The target is a phosphoribosyltransferase domain-containing protein from Katanobacteria, and the binder is a nanobody.

Target sequence: MNKINYSLEEFHRDCHILSTQIINDYQPTSIVMLVRGGIPVGAWIAQSFQTKYIYTSACVPSGGVNGKVLFISDICRSAETIRKVFNNTLSKEIHVTYKLACIHYSPTESDLVPDFYVREISPDDWIHYPWEFMV

Starting nanobody: QVQLQESGGGLVQAGGSLRLSCAASGRTFGINNMGWYRQAPGKERELVATITRGGLILYADSVRGRFTIARDNAKNTVYLQMNSLNPEDTAVYYCNAGVDIPRTPYFEDYWGQGTQVTVSS

Computed backbone of the complex, before any changes:
């Protein structure tokens, strides 16, 4: 196991890279932050987007989220939890399109490919995020 | 300016299987999600499954565990494997593609002509 202490400086840099990738391609009408690690990432990059409709995966409008949806996570390692979020949060109406952004992506463990990501990791990597050091 | 061509529908007995295919052509570079909707006579069209370019999948509750959606991005083709079919699955199945309009809040939907799936008891 390779423990990686992910610094605030790395987080700040990577959020800038991530938001730049997104704004060059995709203007969401709604953002869904995957609880809980997606919340710091979404909060950091939220100023890059015009939409004010920002939700957590635990608190979405009745009937679900529609339009151009951006899901935000800290890491994409296992697809099962992420797919459950999609099924629980997206409107089942026909007028939905959606993309996924994360910082860390494990291609050998995930059968999901995020639309936007900053760093690839291996199954042996364990990321300790800066918000996990808080008292 | 996206054309969608479905194939694979037909008649099958309850408990059987079918595999639908849908190929996109035209201005395909902007396609984000592709998927399947269905409409039974006298009913509203309903979601069956969608999949994005990156493999983000959404299923209707009524088909989860029985249907599998898959996508070949190189061929701009989406597949729906339908197992354990029952008479309630009888419908016209429509292929759908969602195209993002870059740097705007807008997207467009494109639809195929539909393919009939009939499940006899």
């Amino acid at each position: 196991m390779n423990k990686i202490n992910y610094s605030l400086e790395e987080f700040h840099r990577d959020c800038h890279i991530l938001s730049t990738q997104i704004i060059n391609d995709y203007q969401p009408t709604s953002i869904v932050m995957l609880v809980r690690g997606g919340i710091p990432v979404g909060a950091w990059i939220a100023q890059s987007f015009q939409t004010k409709y920002i939700y957590t995966s635990a608190c979405v409008p009745s009937g679900g989220v529609n339009g151009k949806v951006l899901f935000i996570s800290d890491i994409c390692r296992s697809a099962e939890t992420i797919r459950k979020v999609f099924n629980n949060t997206l409107s089942k109406e026909i007028h939905v399109t959606y993309k996924l952004a994360c910082i860390h992506y494990s291609p050998t463990e995930s059968d999901l490919v995020p639309d936007f990501y900053v760093r690839e990791i291996s199954p042996d990597d364990w990321i300790h995020y800066p918000w996990e050091f808080m008292v | 300016q996206v054309q969608l061509q479905e194939s694979g529908g037909g008649l099958v007995q309850a408990g059987g299987s079918l595999r639908l295919s849908c190929a996109a052509s035209g201005r395909t570079f902007g396609i984000n999600n592709m998927g399947w909707y269905r409409q039974a006579p006298g009913k509203e069209r309903e979601l069956v499954a969608t999949i994005t370019r990156g493999g983000l999948i959404l299923y209707a509750d009524s088909v989860r565990g029985r249907f599998t959606i898959a996508r070949d991005n190189a061929k701009n083709t989406v597949y729906l494997q339908m197992n354990s079919l029952n008479p309630e699955d009888t419908a016209v199945y429509y292929c759908n593609a969602g195209v993002d309009i870059p740097r705007t809040p807008y997207f467009e939907d494109y639809w195929g002509q539909g393919t009939q799936v009939t499940v006899s008891s």

The site centres on the target's T97–L100 strand, with neighbouring loops and a helix bearing R83, F86 and N87. Residues are numbered sequentially along each chain, not by an antibody scheme. All structures and outcomes here are computed, not measured. Each mutant is compared with its parent, the best design so far.

## Mutant 1: Y59R

What does arginine do in place of this CDR2 tyrosine?

Result: The mutant ties with the parent in silico and is not kept. Position 59 still hydrogen-bonds to target N87 and adds a bond to target K92. Both use the binder's backbone, which may explain why the side chain matters little.

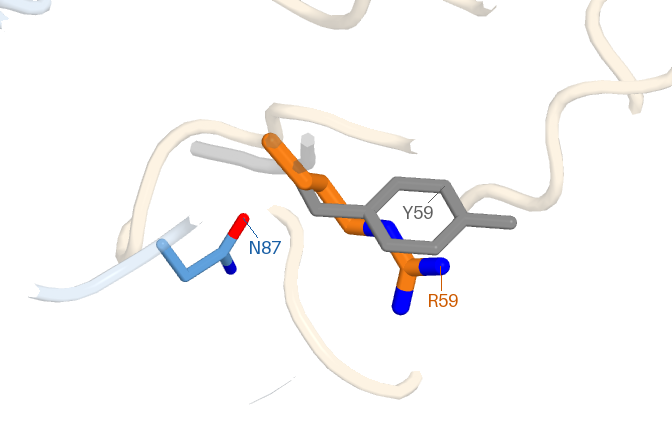
Y59R beside target N87, with the old side chain gray, the new one orange and the target blue. Throughout, dashed lines are the polar contacts of just the one model drawn; a bond that most other predictions lack is treated as absent in the text.

## Mutant 2: T52Y

How does an aromatic ring fare at this CDR2 position?

Result: It underperforms badly in silico. Threonine rests against target Y98, whereas the mutant cannot be placed reliably. The ring may be too bulky here.

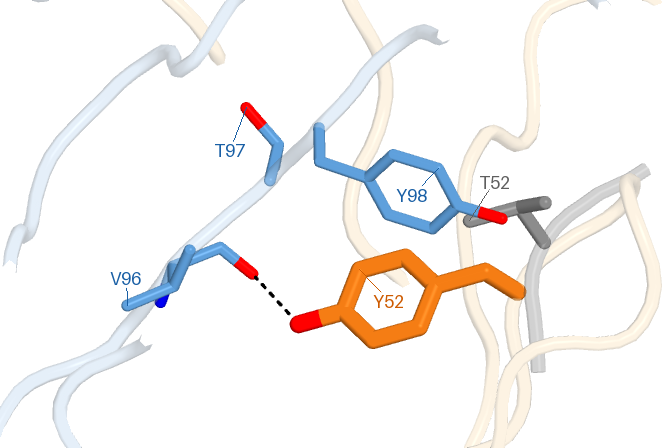
T52Y with target V96, T97 and Y98.

## Mutant 3: D100W

What if this CDR3 aspartate becomes tryptophan?

Result: The parent far outperforms it in silico. Aspartate touches target Y26 and forms a salt bridge with target K99. No dependable pose emerges for tryptophan, which adds bulk and removes the charge.

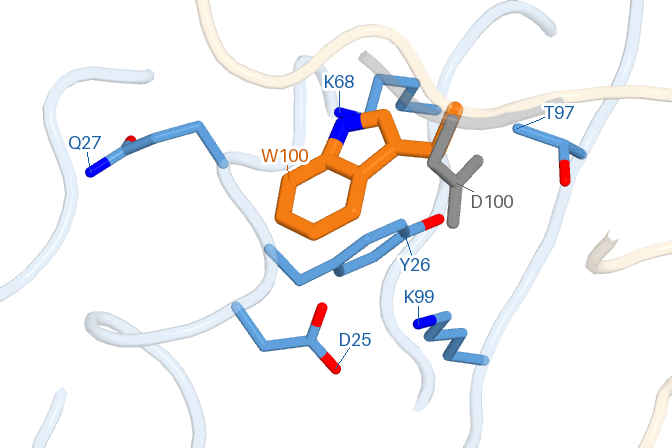
D100W overlaid on the parent's pose, with target D25, Y26, Q27, K68, T97 and K99.

## Mutant 4: F107L

How does leucine compare with phenylalanine in CDR3?

Result: Leucine underperforms in silico. The ring spans target G67, K68, H95, V96 and T97, while leucine reaches only K68 and T97, suggesting that this patch suits a broad, flat side chain.

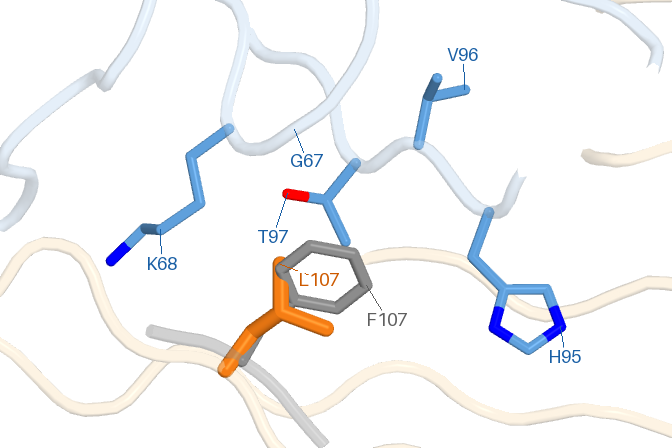
F107L with target G67, K68, H95, V96 and T97.

## Mutant 5: T52S

What follows from removing this CDR2 threonine's methyl group?

Result: The mutant outperforms the parent in silico and replaces it. Serine still touches target Y98 and adds a backbone hydrogen bond to it, as does binder I51, although binder N32 and N33 lose their bonds to target T97. A smaller residue may let CDR2 settle against Y98.

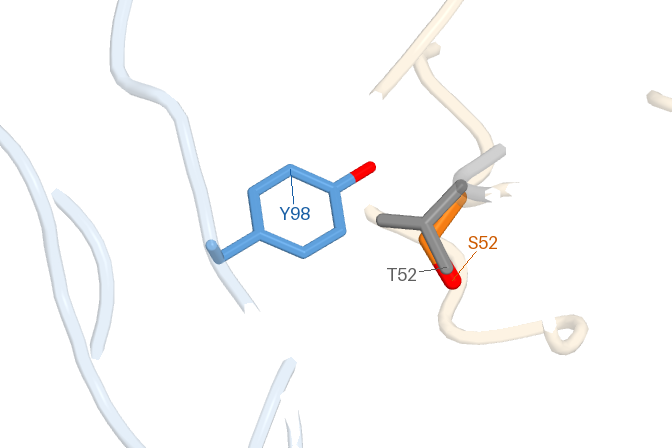
T52S with target Y98.

## Mutant 6: D100L

What happens with leucine in place of the CDR3 aspartate?

Result: In silico, it underperforms. In this parent, aspartate touches target Y26 and K68 and hydrogen-bonds to target T97; leucine retains only Y26. Together with tryptophan's outcome, this suggests that the lysine-flanked spot prefers an acidic residue.

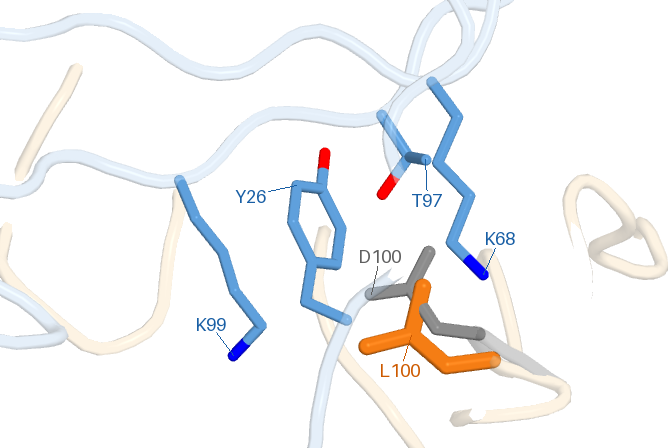
D100L with target Y26, K68, T97 and K99.

## Mutant 7: G98T

What comes of giving this CDR3 glycine a side chain?

Result: Threonine outperforms glycine in silico and is carried forward. Glycine only grazes target T97, whereas threonine sits against it and forms a hydrogen bond, plausibly filling a polar gap. Binder N32 and N33 also regain their bonds to that residue.

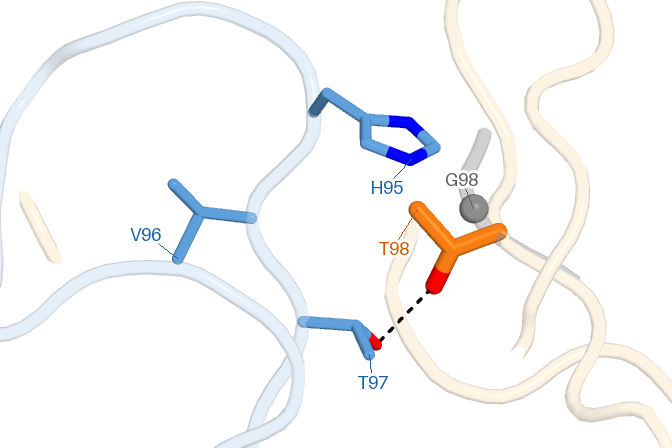
G98T with target H95, V96 and T97.

## Mutant 8: S52P

How does CDR2 respond to proline?

Result: The mutant underperforms by a wide margin in silico. Like serine, proline touches target Y98, but binder N33 loses its bond to that residue's backbone, and binder F107 leaves target K68. Proline's rigidity and missing backbone NH may distort the loop.

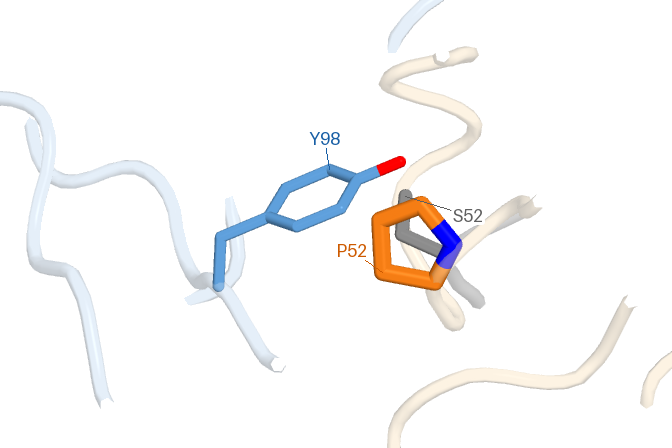
S52P with target Y98.

## Mutant 9: L58Y/T104V

What do tyrosine in CDR2 and valine in CDR3 do together?

Result: The pair greatly underperforms in silico, with no trustworthy pose. In the parent, L58 lies against target F86, L90 and K92, and the backbone of binder T104 bonds to target K68. Tyrosine might crowd its patch, but neither mutation is tested alone.

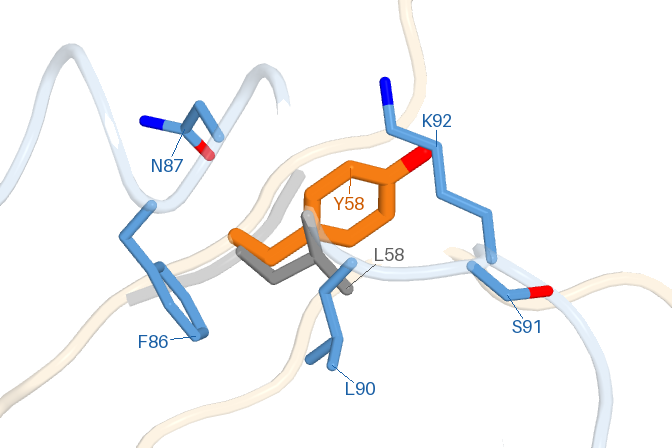
L58Y overlaid on the parent's pose, with target F86, N87, L90, S91 and K92.

## Mutant 10: L56Y

What if this CDR2 leucine becomes tyrosine?

Result: In silico, the parent outperforms it by far. Leucine nestles among target R83, F86, Y98 and L112; the mutant's placement is uncertain. This largely hydrophobic pocket probably cannot accommodate a longer, hydroxyl-tipped ring.

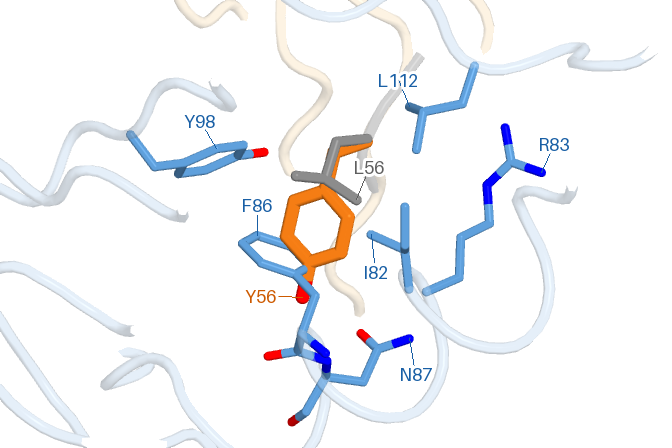
L56Y overlaid on the parent's pose, with target I82, R83, F86, N87, Y98 and L112.

## Mutant 11: S52T/L58I

How does CDR2 fare with threonine restored and isoleucine added?

Result: The mutant roughly matches the parent in silico, so the parent stays. Position 52 still touches target Y98. Isoleucine keeps target F86 and L90 while trading K92 for N87 and Y98. The mutations could be neutral or could offset each other.

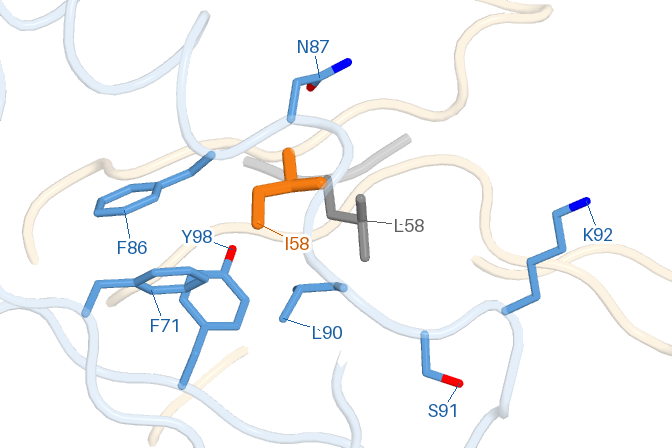
L58I with target F71, F86, N87, L90, S91, K92 and Y98.

## Mutant 12: G55N/Y106E

What is the effect of asparagine in CDR2 plus glutamate in CDR3?

Result: The pair outperforms the parent in silico, and both are kept. Backbone bonds persist from position 55 to target R83 and from 106 to target K68. Asparagine adds a hydrogen bond to the backbone of target D111, while glutamate may complement the nearby lysine's charge. Neither can be credited separately.

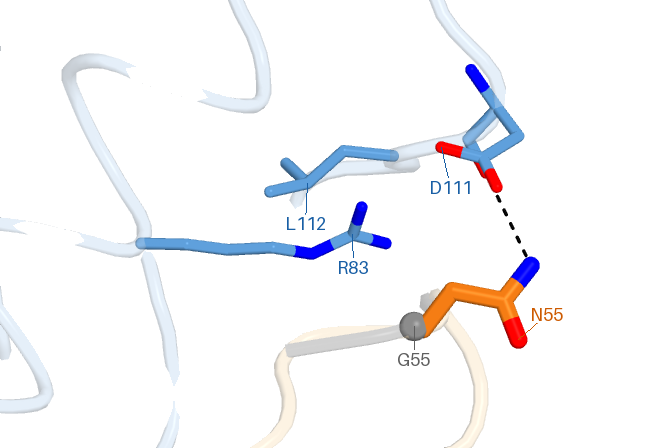
G55N with target R83, D111 and L112.

## Mutant 13: N32D

What does a negative charge do at this CDR1 position?

Result: Aspartate underperforms asparagine in silico. It forms a salt bridge with target K99, which asparagine simply touches, but gives up hydrogen bonds to target T97 and the Y98 backbone. The amide's ability to donate hydrogen bonds seems more valuable than charge.

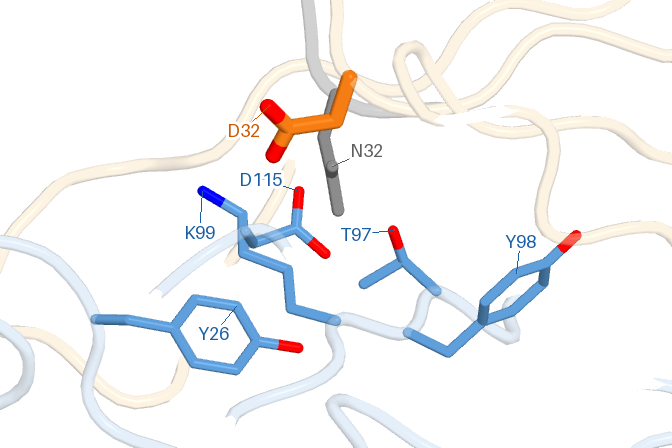
N32D with target Y26, T97, Y98, K99 and D115.

## Mutant 14: N32F/T98I

How do hydrophobic replacements in CDR1 and CDR3 fare together?

Result: They underperform heavily in silico. Phenylalanine lies against target Y98 and K99, and isoleucine against target T97, but both positions lose their hydrogen bonds to the strand. That loss is a likely cause, though each mutation's share is unknown.

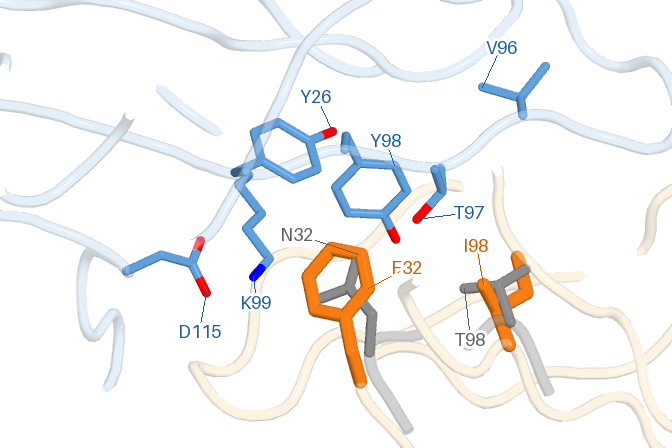
N32F/T98I with target Y26, V96, T97, Y98, K99 and D115.

## Mutant 15: S52M

What happens when this CDR2 serine becomes a long, flexible methionine?

Result: The mutant sharply underperforms in silico. Serine only brushes target Y98 in this parent; methionine contacts target L90, V96 and Y98. However, binder N32 and N33 lose bonds to the target strand, suggesting that the added bulk shifts the interface.

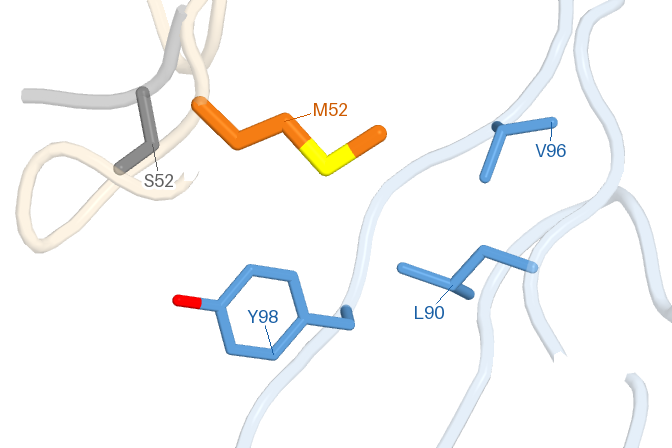
S52M with the parent overlaid on the mutant's pose, beside target L90, V96 and Y98.

## What the predictions favor

The best design is mutant 12, carrying T52S/G55N/G98T/Y106E. It far outperforms the starting nanobody in silico, and its interface is predicted with confidence.

Final nanobody: QVQLQESGGGLVQAGGSLRLSCAASGRTFGINNMGWYRQAPGKERELVATISRGNLILYADSVRGRFTIARDNAKNTVYLQMNSLNPEDTAVYYCNATVDIPRTPEFEDYWGQGTQVTVSS

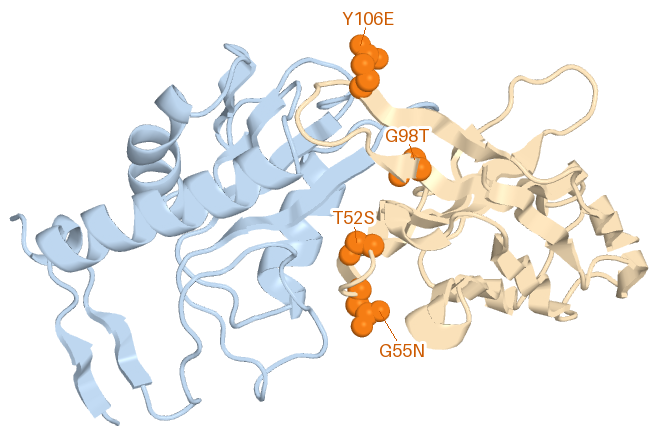
The final complex, with the target pale blue, the binder pale orange and the mutated side chains as orange spheres.

The predictions favor compact, polar side chains along the target's T97–K99 stretch: asparagines at binder positions 32 and 33, threonine at 98, and aspartate at 100 between target K68 and K99. Binder position 52 does best small, with serine preferred to threonine when compared alone.

Hydrophobic contacts flank this core. Binder L56 fills the pocket by target F86 and Y98, leucine or perhaps isoleucine at 58 covers target L90, and binder F107 spreads over target H95–T97. Binder N55 and E106 are favored as a pair.

The changes to avoid are bulk or proline at binder position 52, tyrosine at 56, hydrophobic residues at 100, leucine at 107, and any trade of the strand's hydrogen bonds for charge or extra packing.